A glutamate sat on a strand of the target, a lipoprotein from Dyadobacter, presenting its negative charge beside a small hydrophobic patch of valine and leucine. This was the site facing a nanobody as a script tried substitutions on it, each round building on the best design so far, the parent. All structures and binding effects described here were computed, and none was measured.

Target sequence: MKAQKLPLLISLLLVAGSNACEPGPGRKDINCTEEFRTVGVKISGEPLSDYYTIRLSTSDTIRAKPGIEPSSGWYWILDDSYKELLKNRKEVFRFIGKRGNATVVDEEYLIEADHCHINKVSGKDEI

Starting nanobody: QVQLQESGGGLVQAGDSLRLSCAASGRNFSNYYYGWFRQAPGKEREFVAASDDSTHYADSVKGRFTISRNNAKNTVYLQMNSLKPEDTAVYYCVAGPIVGNVDVSDPSEYDYWGQGTQVTVSS

A model of the two together, with the target as the first chain:
């Protein structure tokens, strides 16, 4: 009658299970850098009046979160908050930059993610 | 924005080989999936071949047709061997952006289409 919960008493297996977040044969999670990786682009000339990223798979517009501001002509495209979305796959994103009503930047970025970070596969670092 | 220009079509006899070429321009060639569709008179467009991470073929052309690409030349190819009269069609080069899991045989997955090149196979 009491055989029902013997597996549940293996609290040590839950502790061993927590090691799955750290070690493993590939151990990619253990070997991850601690950086919060960001993909961006440096745009020369006058500041952009608006900028955003389009995810082509969904047509969604993606914007930097509040507090992420351009600095020294550098503009956010995507960051590690998209790591799970892109895990083990790659997608094209479009960066749109405007001055007034004119689109002055329209550039493609092929971005992927591994277990640790997003990575830019292709796309200009500076325009 | 992507422009696709097919070439290499023509009139051939059954059993002959023909190679179609598709020059791509306007966007980064490596950001796109490429394929070939065909349309015979009075028929719907038919999937022929596509190249993403691997190659894909319609059952009717497997073993006879080969899709390939030359990234340095921004060009996609369709090598067609052992041609049959039923291969007679206008052949379209197609491209779609790399956007994750797509059904490469679905024409709606491709944003860009060439003008087509005629292939005619006489008996």
């Amino acid at each position: 009658m009491k055989a029902q919960k013997l597996p549940l008493l293996i609290s040590l297996l839950l502790v061993a299970g927590s090691n799955a977040c750290e070690p493993g044969p590939g151990r990619k999670d253990i070997n991850c850098t601690e950086e919060f990786r960001t993909v961006g682009v440096k745009i020369s000339g006058e500041p952009l009046s608006d900028y955003y990223t389009i995810r082509l798979s969904t047509s969604d517009t993606i914007r930097a979160k509040p507090g992420i501001e351009p600095s020294s002509g550098w503009y956010w495209i995507l960051d590690d908050s998209y790591k799970e979305l892109l895990k083990n796959r790659k997608e094209v994103f479009r960066f749109i930059g405007k001055r007034g009503n004119a689109t002055v930047v329209d550039e493609e970025y092929l971005i992927e993610a591994d277990h640790c970070h997003i990575n830019k596969v292709s796309g200009k670092d500076e325009i | 924005q992507v422009q696709l220009q097919e070439s290499g079509g023509g009139l051939v006899q059954a059993g002959d080989s023909l190679r179609l070429s598709c020059a791509a321009s306007g966007r980064n060639f490596s950001n796109y999936y490429y394929g070939w569709f065909r349309q015979a008179p009075g028929k719907e467009r038919e999937f022929v071949a596509a190249s993403d991470d691997s190659t894909h073929y319609a059952d009717s052309v497997k073993g006879r047709f080969t899709i390939s690409r030359n990234n340095a030349k921004n060009t996609v190819y369709l090598q067609m061997n052992s041609l049959k009269p039923e291969d007679t069609a206008v052949y379209y080069c197609v491209a779609g952006p790399i956007v994750g899991n797509v059904d490469v045989s679905d024409p709606s997955e491709y944003d860009y289409w060439g003008q087509g090149t005629q292939v005619t196979v006489s008996s």

Residues are numbered sequentially along each chain, rather than by an antibody scheme, and the target's glutamate was Glu108. In the binder's CDR1 loop, Arg27 formed salt bridges with it and with target Asp106, despite the like charge of target Arg94 nearby. Binder Asn31 and Tyr32 also hydrogen-bonded to Glu108. In CDR3, Pro97 rested on target Leu56, and Val99 on target Leu56 and Ser57. Between them, Ile98 lay against target Lys90 and Leu110 and hydrogen-bonded, backbone to backbone, with target Val92.

Round 1 tried p.Ser30Glu, at a CDR1 serine that only grazed target Leu110. The predicted interface was about as good as the parent's, and the parent stayed. The glutamate likewise only grazed Leu110, which probably left its charge little to do. Binder Arg27 gained a hydrogen bond to the backbone of target Asp106, without evident benefit.

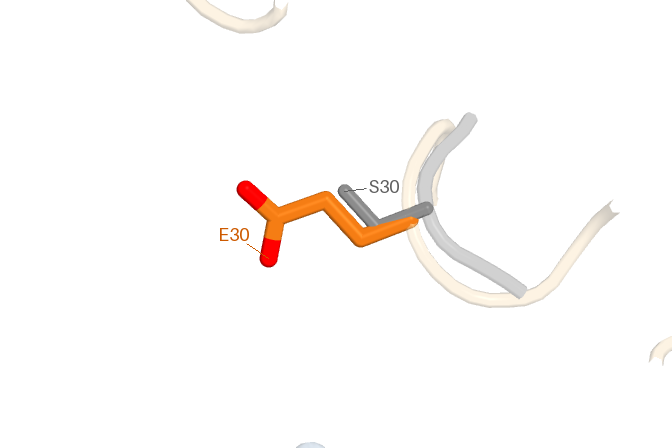
The p.Ser30Glu site, with the old side chain gray and the new one orange; target residues are blue in close-ups, though none is near enough to appear here. The close-ups each come from a single predicted structure, whose polar contacts are dashed; the text counts only contacts that most of the models share.

Round 2 brought p.Asn31Phe/p.Val99Ala. Asn31 had touched target Val92 and hydrogen-bonded to Glu108 and Ser122, while Val99 had leaned on target Leu56 and Ser57. The pair was predicted to favor binding, and this design became the parent. Phe31 spread across target Val92, Glu108, Tyr109, Leu110 and Ser122, Ala99 settled against target Glu91, and Pro97 now reached Val92 too. The ring's broad packing may have outweighed the lost hydrogen bonds, but either substitution could have driven the gain.

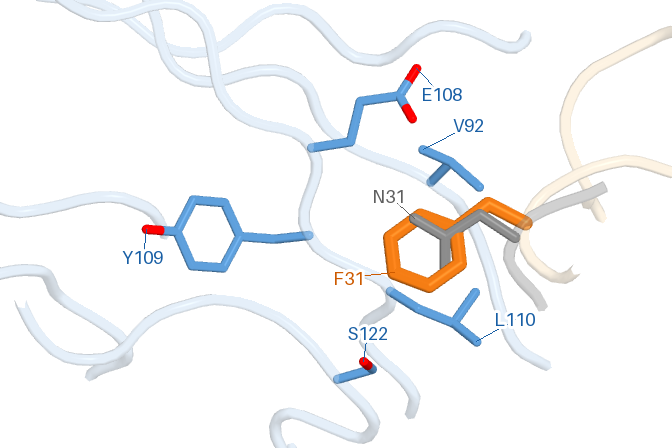
The p.Asn31Phe site with target Val92, Glu108, Tyr109, Leu110 and Ser122.

Round 3 combined p.Arg27Tyr/p.Phe31Ser/p.Gly100Arg, changing the salt-bridging arginine, the newly packed ring and a CDR3 glycine that skimmed target Arg89, Lys90 and Glu91. The complex showed severely impaired binding in the prediction, and the parent was kept. No reliable pose emerged, so the new contacts were unknown. Losing both the arginine's charge and the ring's packing was a plausible cause, though the bulky Arg100 may have contributed.

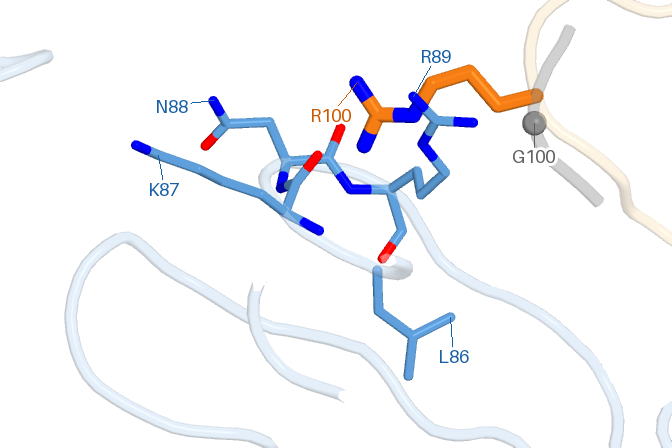
The p.Gly100Arg site, with the variant laid onto the parent's pose, beside target Leu86, Lys87, Asn88 and Arg89.

Round 4 tested p.Asn28Ser/p.Gly100Thr. Asn28, in CDR1, had just brushed target Glu108, and Gly100 had only its faint contact with target Arg89 through Glu91. The modelled interface was far worse than the parent's, and both were dropped. Ser28 still brushed Glu108, while Thr100 pressed against Arg89 and hydrogen-bonded to Glu91. These added contacts did not explain the loss; perhaps the loop needed a backbone shape that glycine adopts more easily.

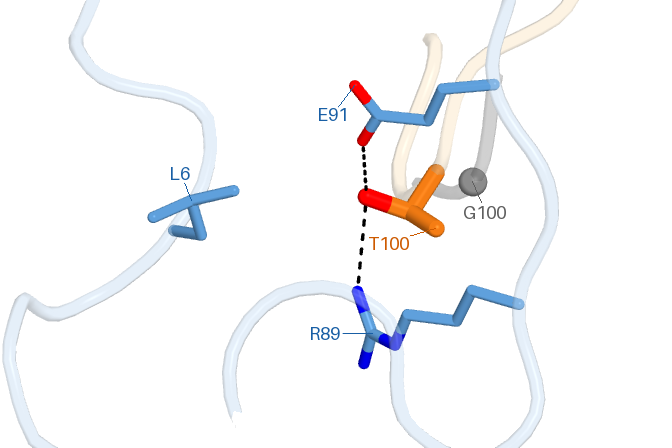
The p.Gly100Thr site, with the parent laid onto the new pose, beside target Leu6, Arg89 and Glu91.

Round 5 made p.Gly96Ile, at a CDR3 position with no lasting target contact. The substitution was predicted to favor binding and was carried forward. Ile96 had no lasting contact either, but the backbone of binder Asn28 gained a hydrogen bond to target Glu108, and binder Asp53 formed a salt bridge with target Lys90. The effect was probably indirect, with the branched side chain steadying the loops in a useful arrangement.

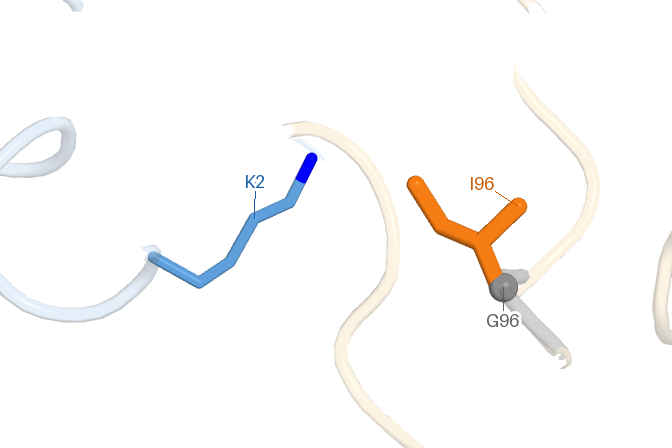
The p.Gly96Ile site, with the parent laid onto the new pose, beside target Lys2.

Round 6 applied p.Gly100Asn to the glycine skimming target Arg89, Lys90 and Glu91. Afterward the complex showed weaker predicted binding, so glycine stayed. Asn100 lay against Arg89 and Glu91 and hydrogen-bonded to the latter, and binder Ala99 reached target Ser57. Extra contact had again failed to help, and this lone substitution strengthened the suspicion that glycine's small size or flexibility mattered here.

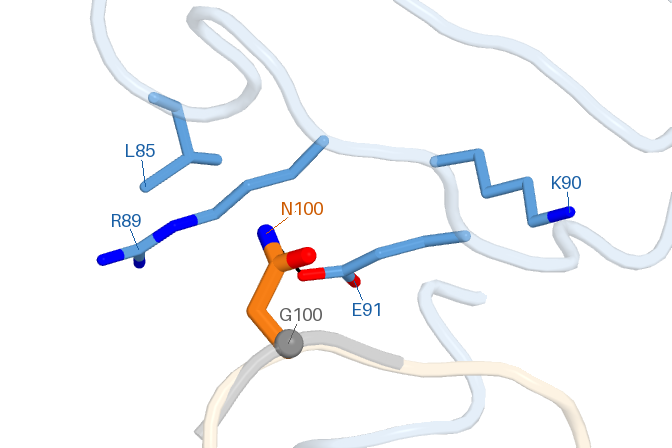
The p.Gly100Asn site with target Leu85, Arg89, Lys90 and Glu91.

Round 7 turned to CDR2 with p.Asp53Leu, replacing the aspartate paired with target Lys90. The computed interface fell far below the parent's, and the aspartate was retained. Leu53 made no stable contact with the target. Leucine is roughly similar in shape but cannot offset a lysine's charge, so the missing salt bridge was the likely cause.

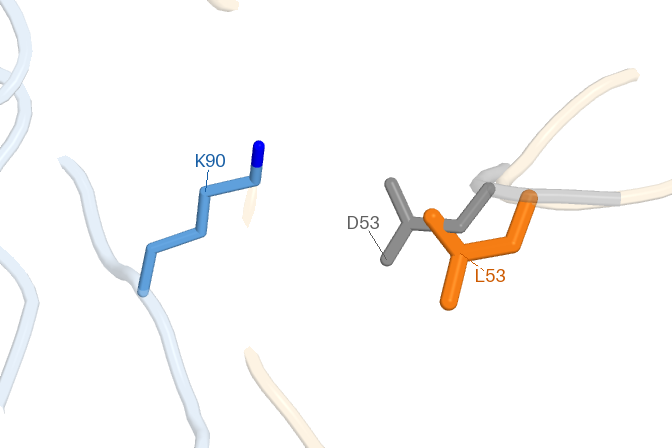
The p.Asp53Leu site with target Lys90.

Round 8 tried p.Ala99Phe, where the alanine rested on target Glu91. The substitution was predicted to disfavor binding and was set aside. Phe99 kept the Glu91 contact and added target Leu56 and Ser57, the original valine's partners. Covering more surface brought no reward, possibly because a large ring fitted there only at some cost to the loop.

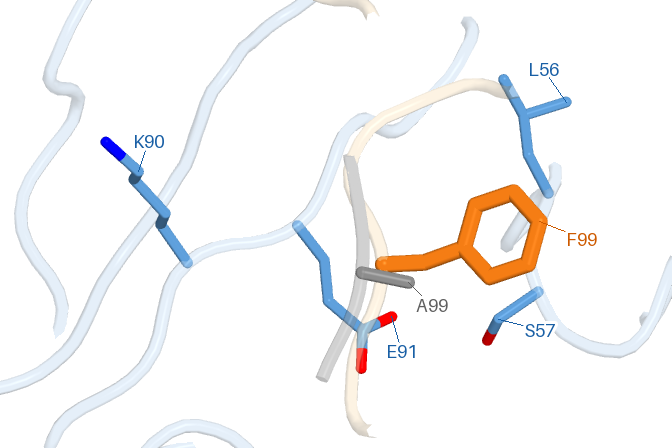
The p.Ala99Phe site with target Leu56, Ser57, Lys90 and Glu91.

Round 9 introduced p.Glu109Asp at a binder CDR3 residue with no persistent target contact. Predicted binding was essentially unchanged, and the parent stood. Asp109 found no partner either, so shortening the side chain while keeping its charge presumably altered little.

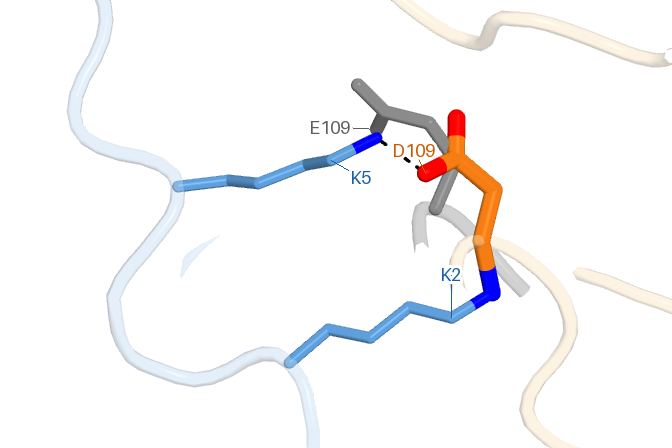
The binder's p.Glu109Asp site with target Lys2 and Lys5.

Round 10 paired p.Ser30Asn/p.Ile96Gly, at positions that made no steady contact with the target in this parent. The predicted interface was worse than the parent's, and neither was kept. The new residues also stayed unengaged, but the salt bridge from binder Asp53 to target Lys90 disappeared. That bridge had arrived with Ile96 and now left with it, supporting an indirect role for the isoleucine, although Asn30 could have contributed.

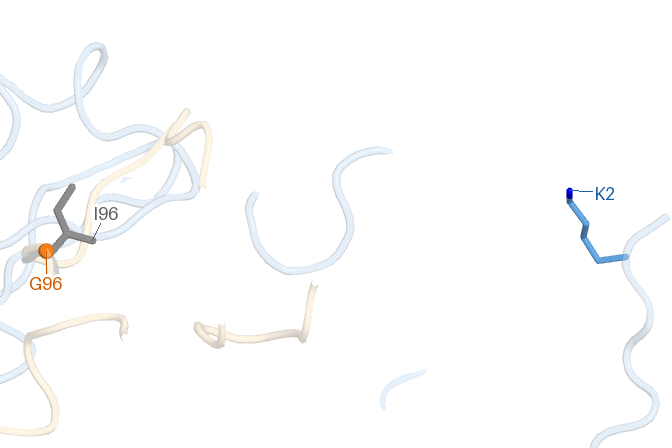
The p.Ile96Gly site with target Lys2.

Round 11 combined p.Arg27Gly/p.Phe31Tyr/p.Tyr110Met. Arg27 had bridged target Asp106 and Glu108, Phe31 had covered the patch around target Val92 and Leu110, and the binder's Tyr110, in CDR3, had no regular partner on the target. Together they were predicted to disfavor binding strongly, and the parent remained. The variant could not be placed with confidence. The loss of the arginine was a natural suspect, but its share could not be separated from the others.

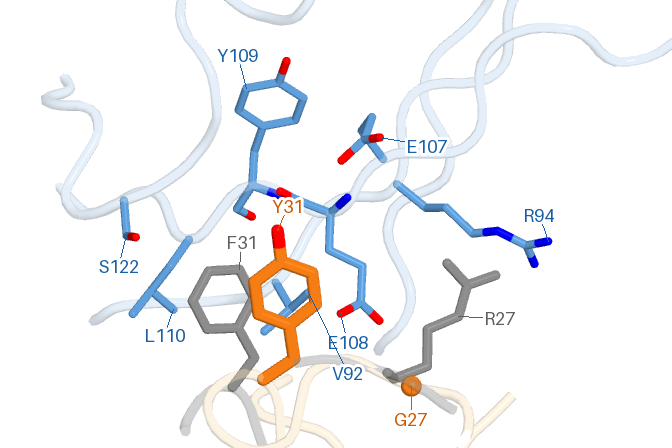
The p.Phe31Tyr and p.Arg27Gly sites, with the variant laid onto the parent's pose, among target residues including Val92, Arg94, Glu108 and Leu110.

Round 12 tested p.Arg27Phe/p.Phe31Leu, at the same salt-bridging arginine and patch-covering ring. The complex showed greatly impaired binding in the model, and the pair was discarded. Phe27 made no lasting contact. Leu31 held on to target Val92, Glu108 and Leu110 but missed Tyr109 and Ser122, and binder Asn28 lost its hydrogen bonds to Glu108. CDR1 had apparently given up both charge pairing and coverage.

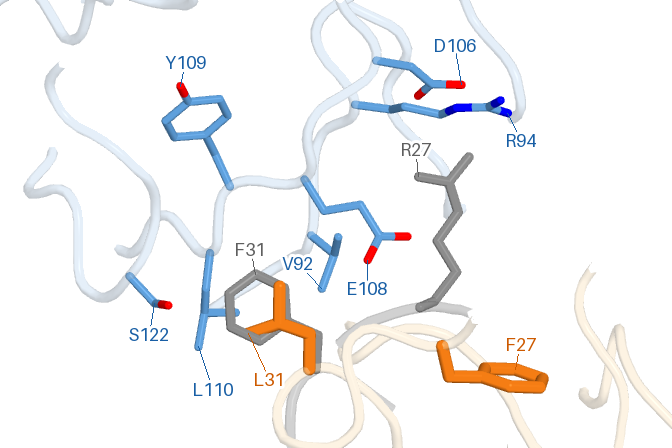
The p.Phe31Leu and p.Arg27Phe sites among target residues including Val92, Asp106, Glu108 and Leu110.

Round 13 made p.Asp111Ser, at a CDR3 aspartate without sustained target contact. The modelled interface roughly matched the parent's, so the parent stayed. Ser111 was equally unengaged, suggesting that the negative charge here mattered little.

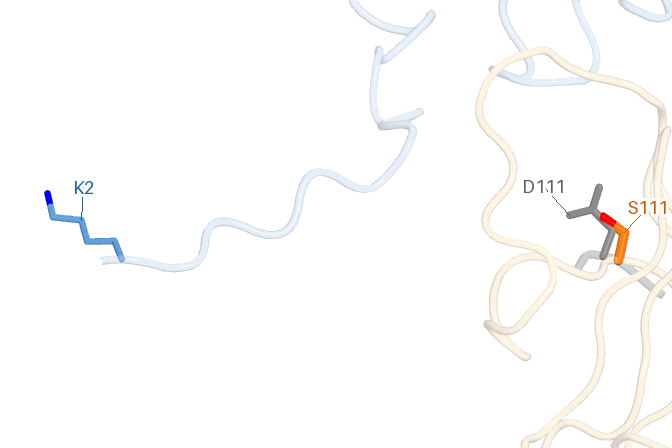
The p.Asp111Ser site with target Lys2.

Round 14 brought p.Arg27Ile/p.Ser108Phe. The arginine had paired with target Asp106 and Glu108, whereas the binder's Ser108, in CDR3, had no stable contact. The combination was predicted to disfavor binding heavily and was dropped. Neither new residue engaged the target. Because Phe31 was retained this time, the result pointed more directly at the lost salt bridges, though an effect of Phe108 remained possible.

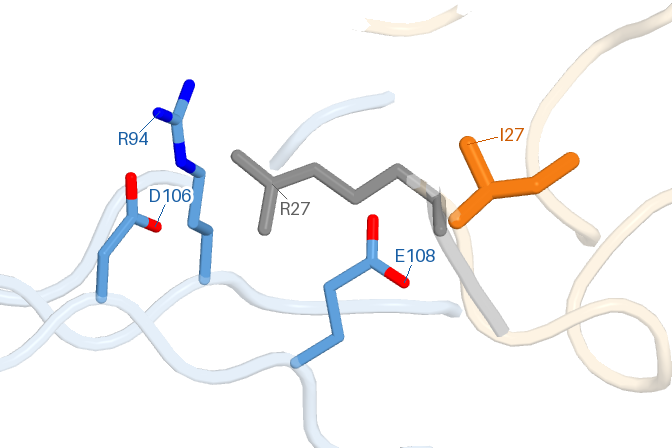
The p.Arg27Ile site with target Arg94, Asp106 and Glu108.

Round 15 tried p.Asn28Gly/p.Ser108Gly. Asn28 had been hydrogen-bonding to target Glu108 through both backbone and side chain, while binder Ser108 had no steady partner. Predicted binding weakened, and the parent was kept. Gly28 only grazed the glutamate, and Gly108 made no lasting contact. The lost hydrogen bonds, looser loops or both could have been responsible.

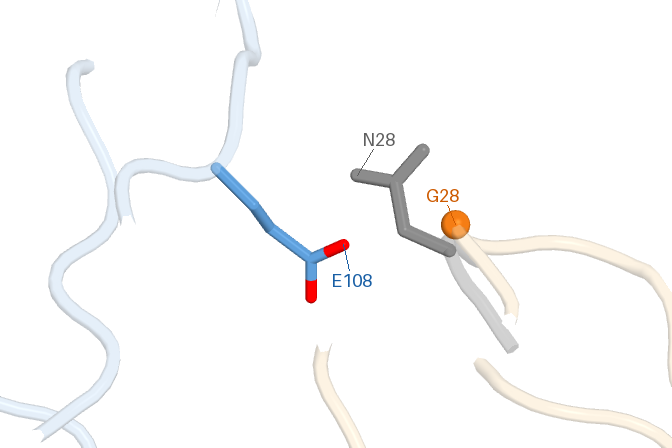
The p.Asn28Gly site with target Glu108.

Round 16 combined p.Asn28Arg/p.Phe31His/p.Asp111Ser, changing the asparagine bonded to target Glu108, the ring over the Val92 patch and the unengaged aspartate. The predicted interface was better than the parent's, and all were carried forward. The pose shifted, and Arg28 hydrogen-bonded to target Ser122. His31 kept the phenylalanine's packing partners while adding hydrogen bonds to target Glu108 and Ser122, and Arg27 gained one to the backbone of target Asp106. Histidine seemed to unite a ring's packing with the original asparagine's polar contacts. Since p.Asp111Ser alone had been neutral, the gain probably came from CDR1, though neither substitution there was tested separately.

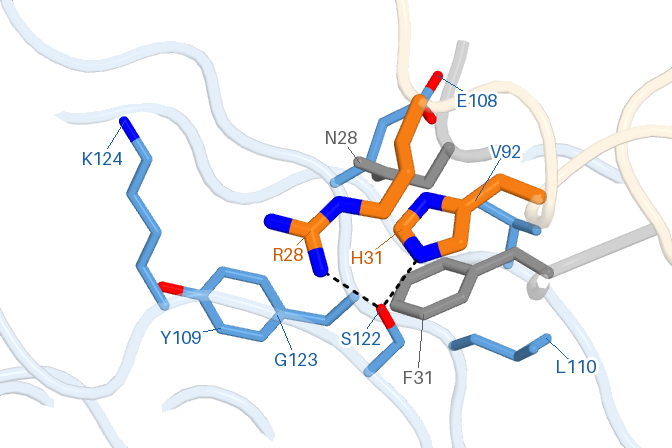
The p.Phe31His and p.Asn28Arg sites among target residues including Val92, Glu108, Tyr109, Leu110 and Ser122.

That design was the best overall, carrying p.Asn28Arg/p.Asn31His/p.Gly96Ile/p.Val99Ala/p.Asp111Ser relative to the start. Its predicted binding was far better than the starting nanobody's, and its interface, which also placed binder Asp103 against target Met1, was modelled with confidence.

Final nanobody: QVQLQESGGGLVQAGDSLRLSCAASGRRFSHYYYGWFRQAPGKEREFVAASDDSTHYADSVKGRFTISRNNAKNTVYLQMNSLKPEDTAVYYCVAIPIAGNVDVSDPSEYSYWGQGTQVTVSS

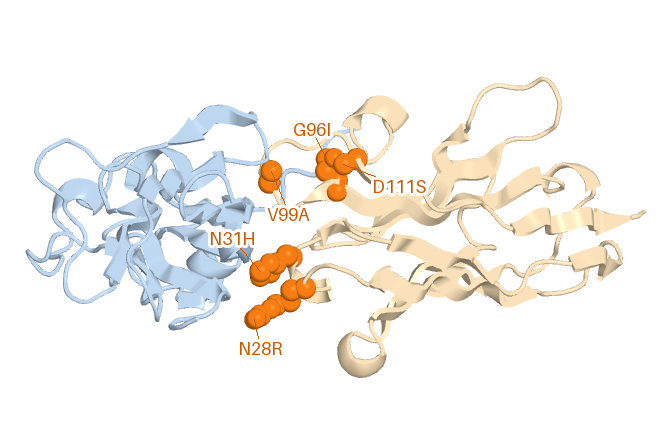
The whole final complex, with the target pale blue, the binder pale orange and the side chains that differ from the start as orange spheres.

Against this target, the predictions favored a CDR1 built around target Glu108. That meant arginine at binder position 27 to pair with it and Asp106, tyrosine at 32 to hydrogen-bond to it, and a ring at 31 covering target Val92 and Leu110. The best combination used histidine there, able to pack and hydrogen-bond at once, with Arg28 reaching target Ser122. In CDR2, they favored an acidic residue at 53 opposite target Lys90. In CDR3, Pro97 and Ile98 supplied hydrophobic packing and a backbone hydrogen bond, though neither was varied. Around them the preference was for isoleucine at 96, apparently as support, a small side chain at 99 and glycine at 100.

The predictions argued against a hydrophobic replacement for Asp53, a large ring at 99 and added side chains at 100. Every design lacking Arg27 also fared far worse, although each carried other substitutions. Single changes at binder positions 30, 109 and 111 made little difference. Contact alone was a poor guide: near target Glu91, touching more came with weaker predicted binding, while a residue with no lasting target contact, Ile96, improved it.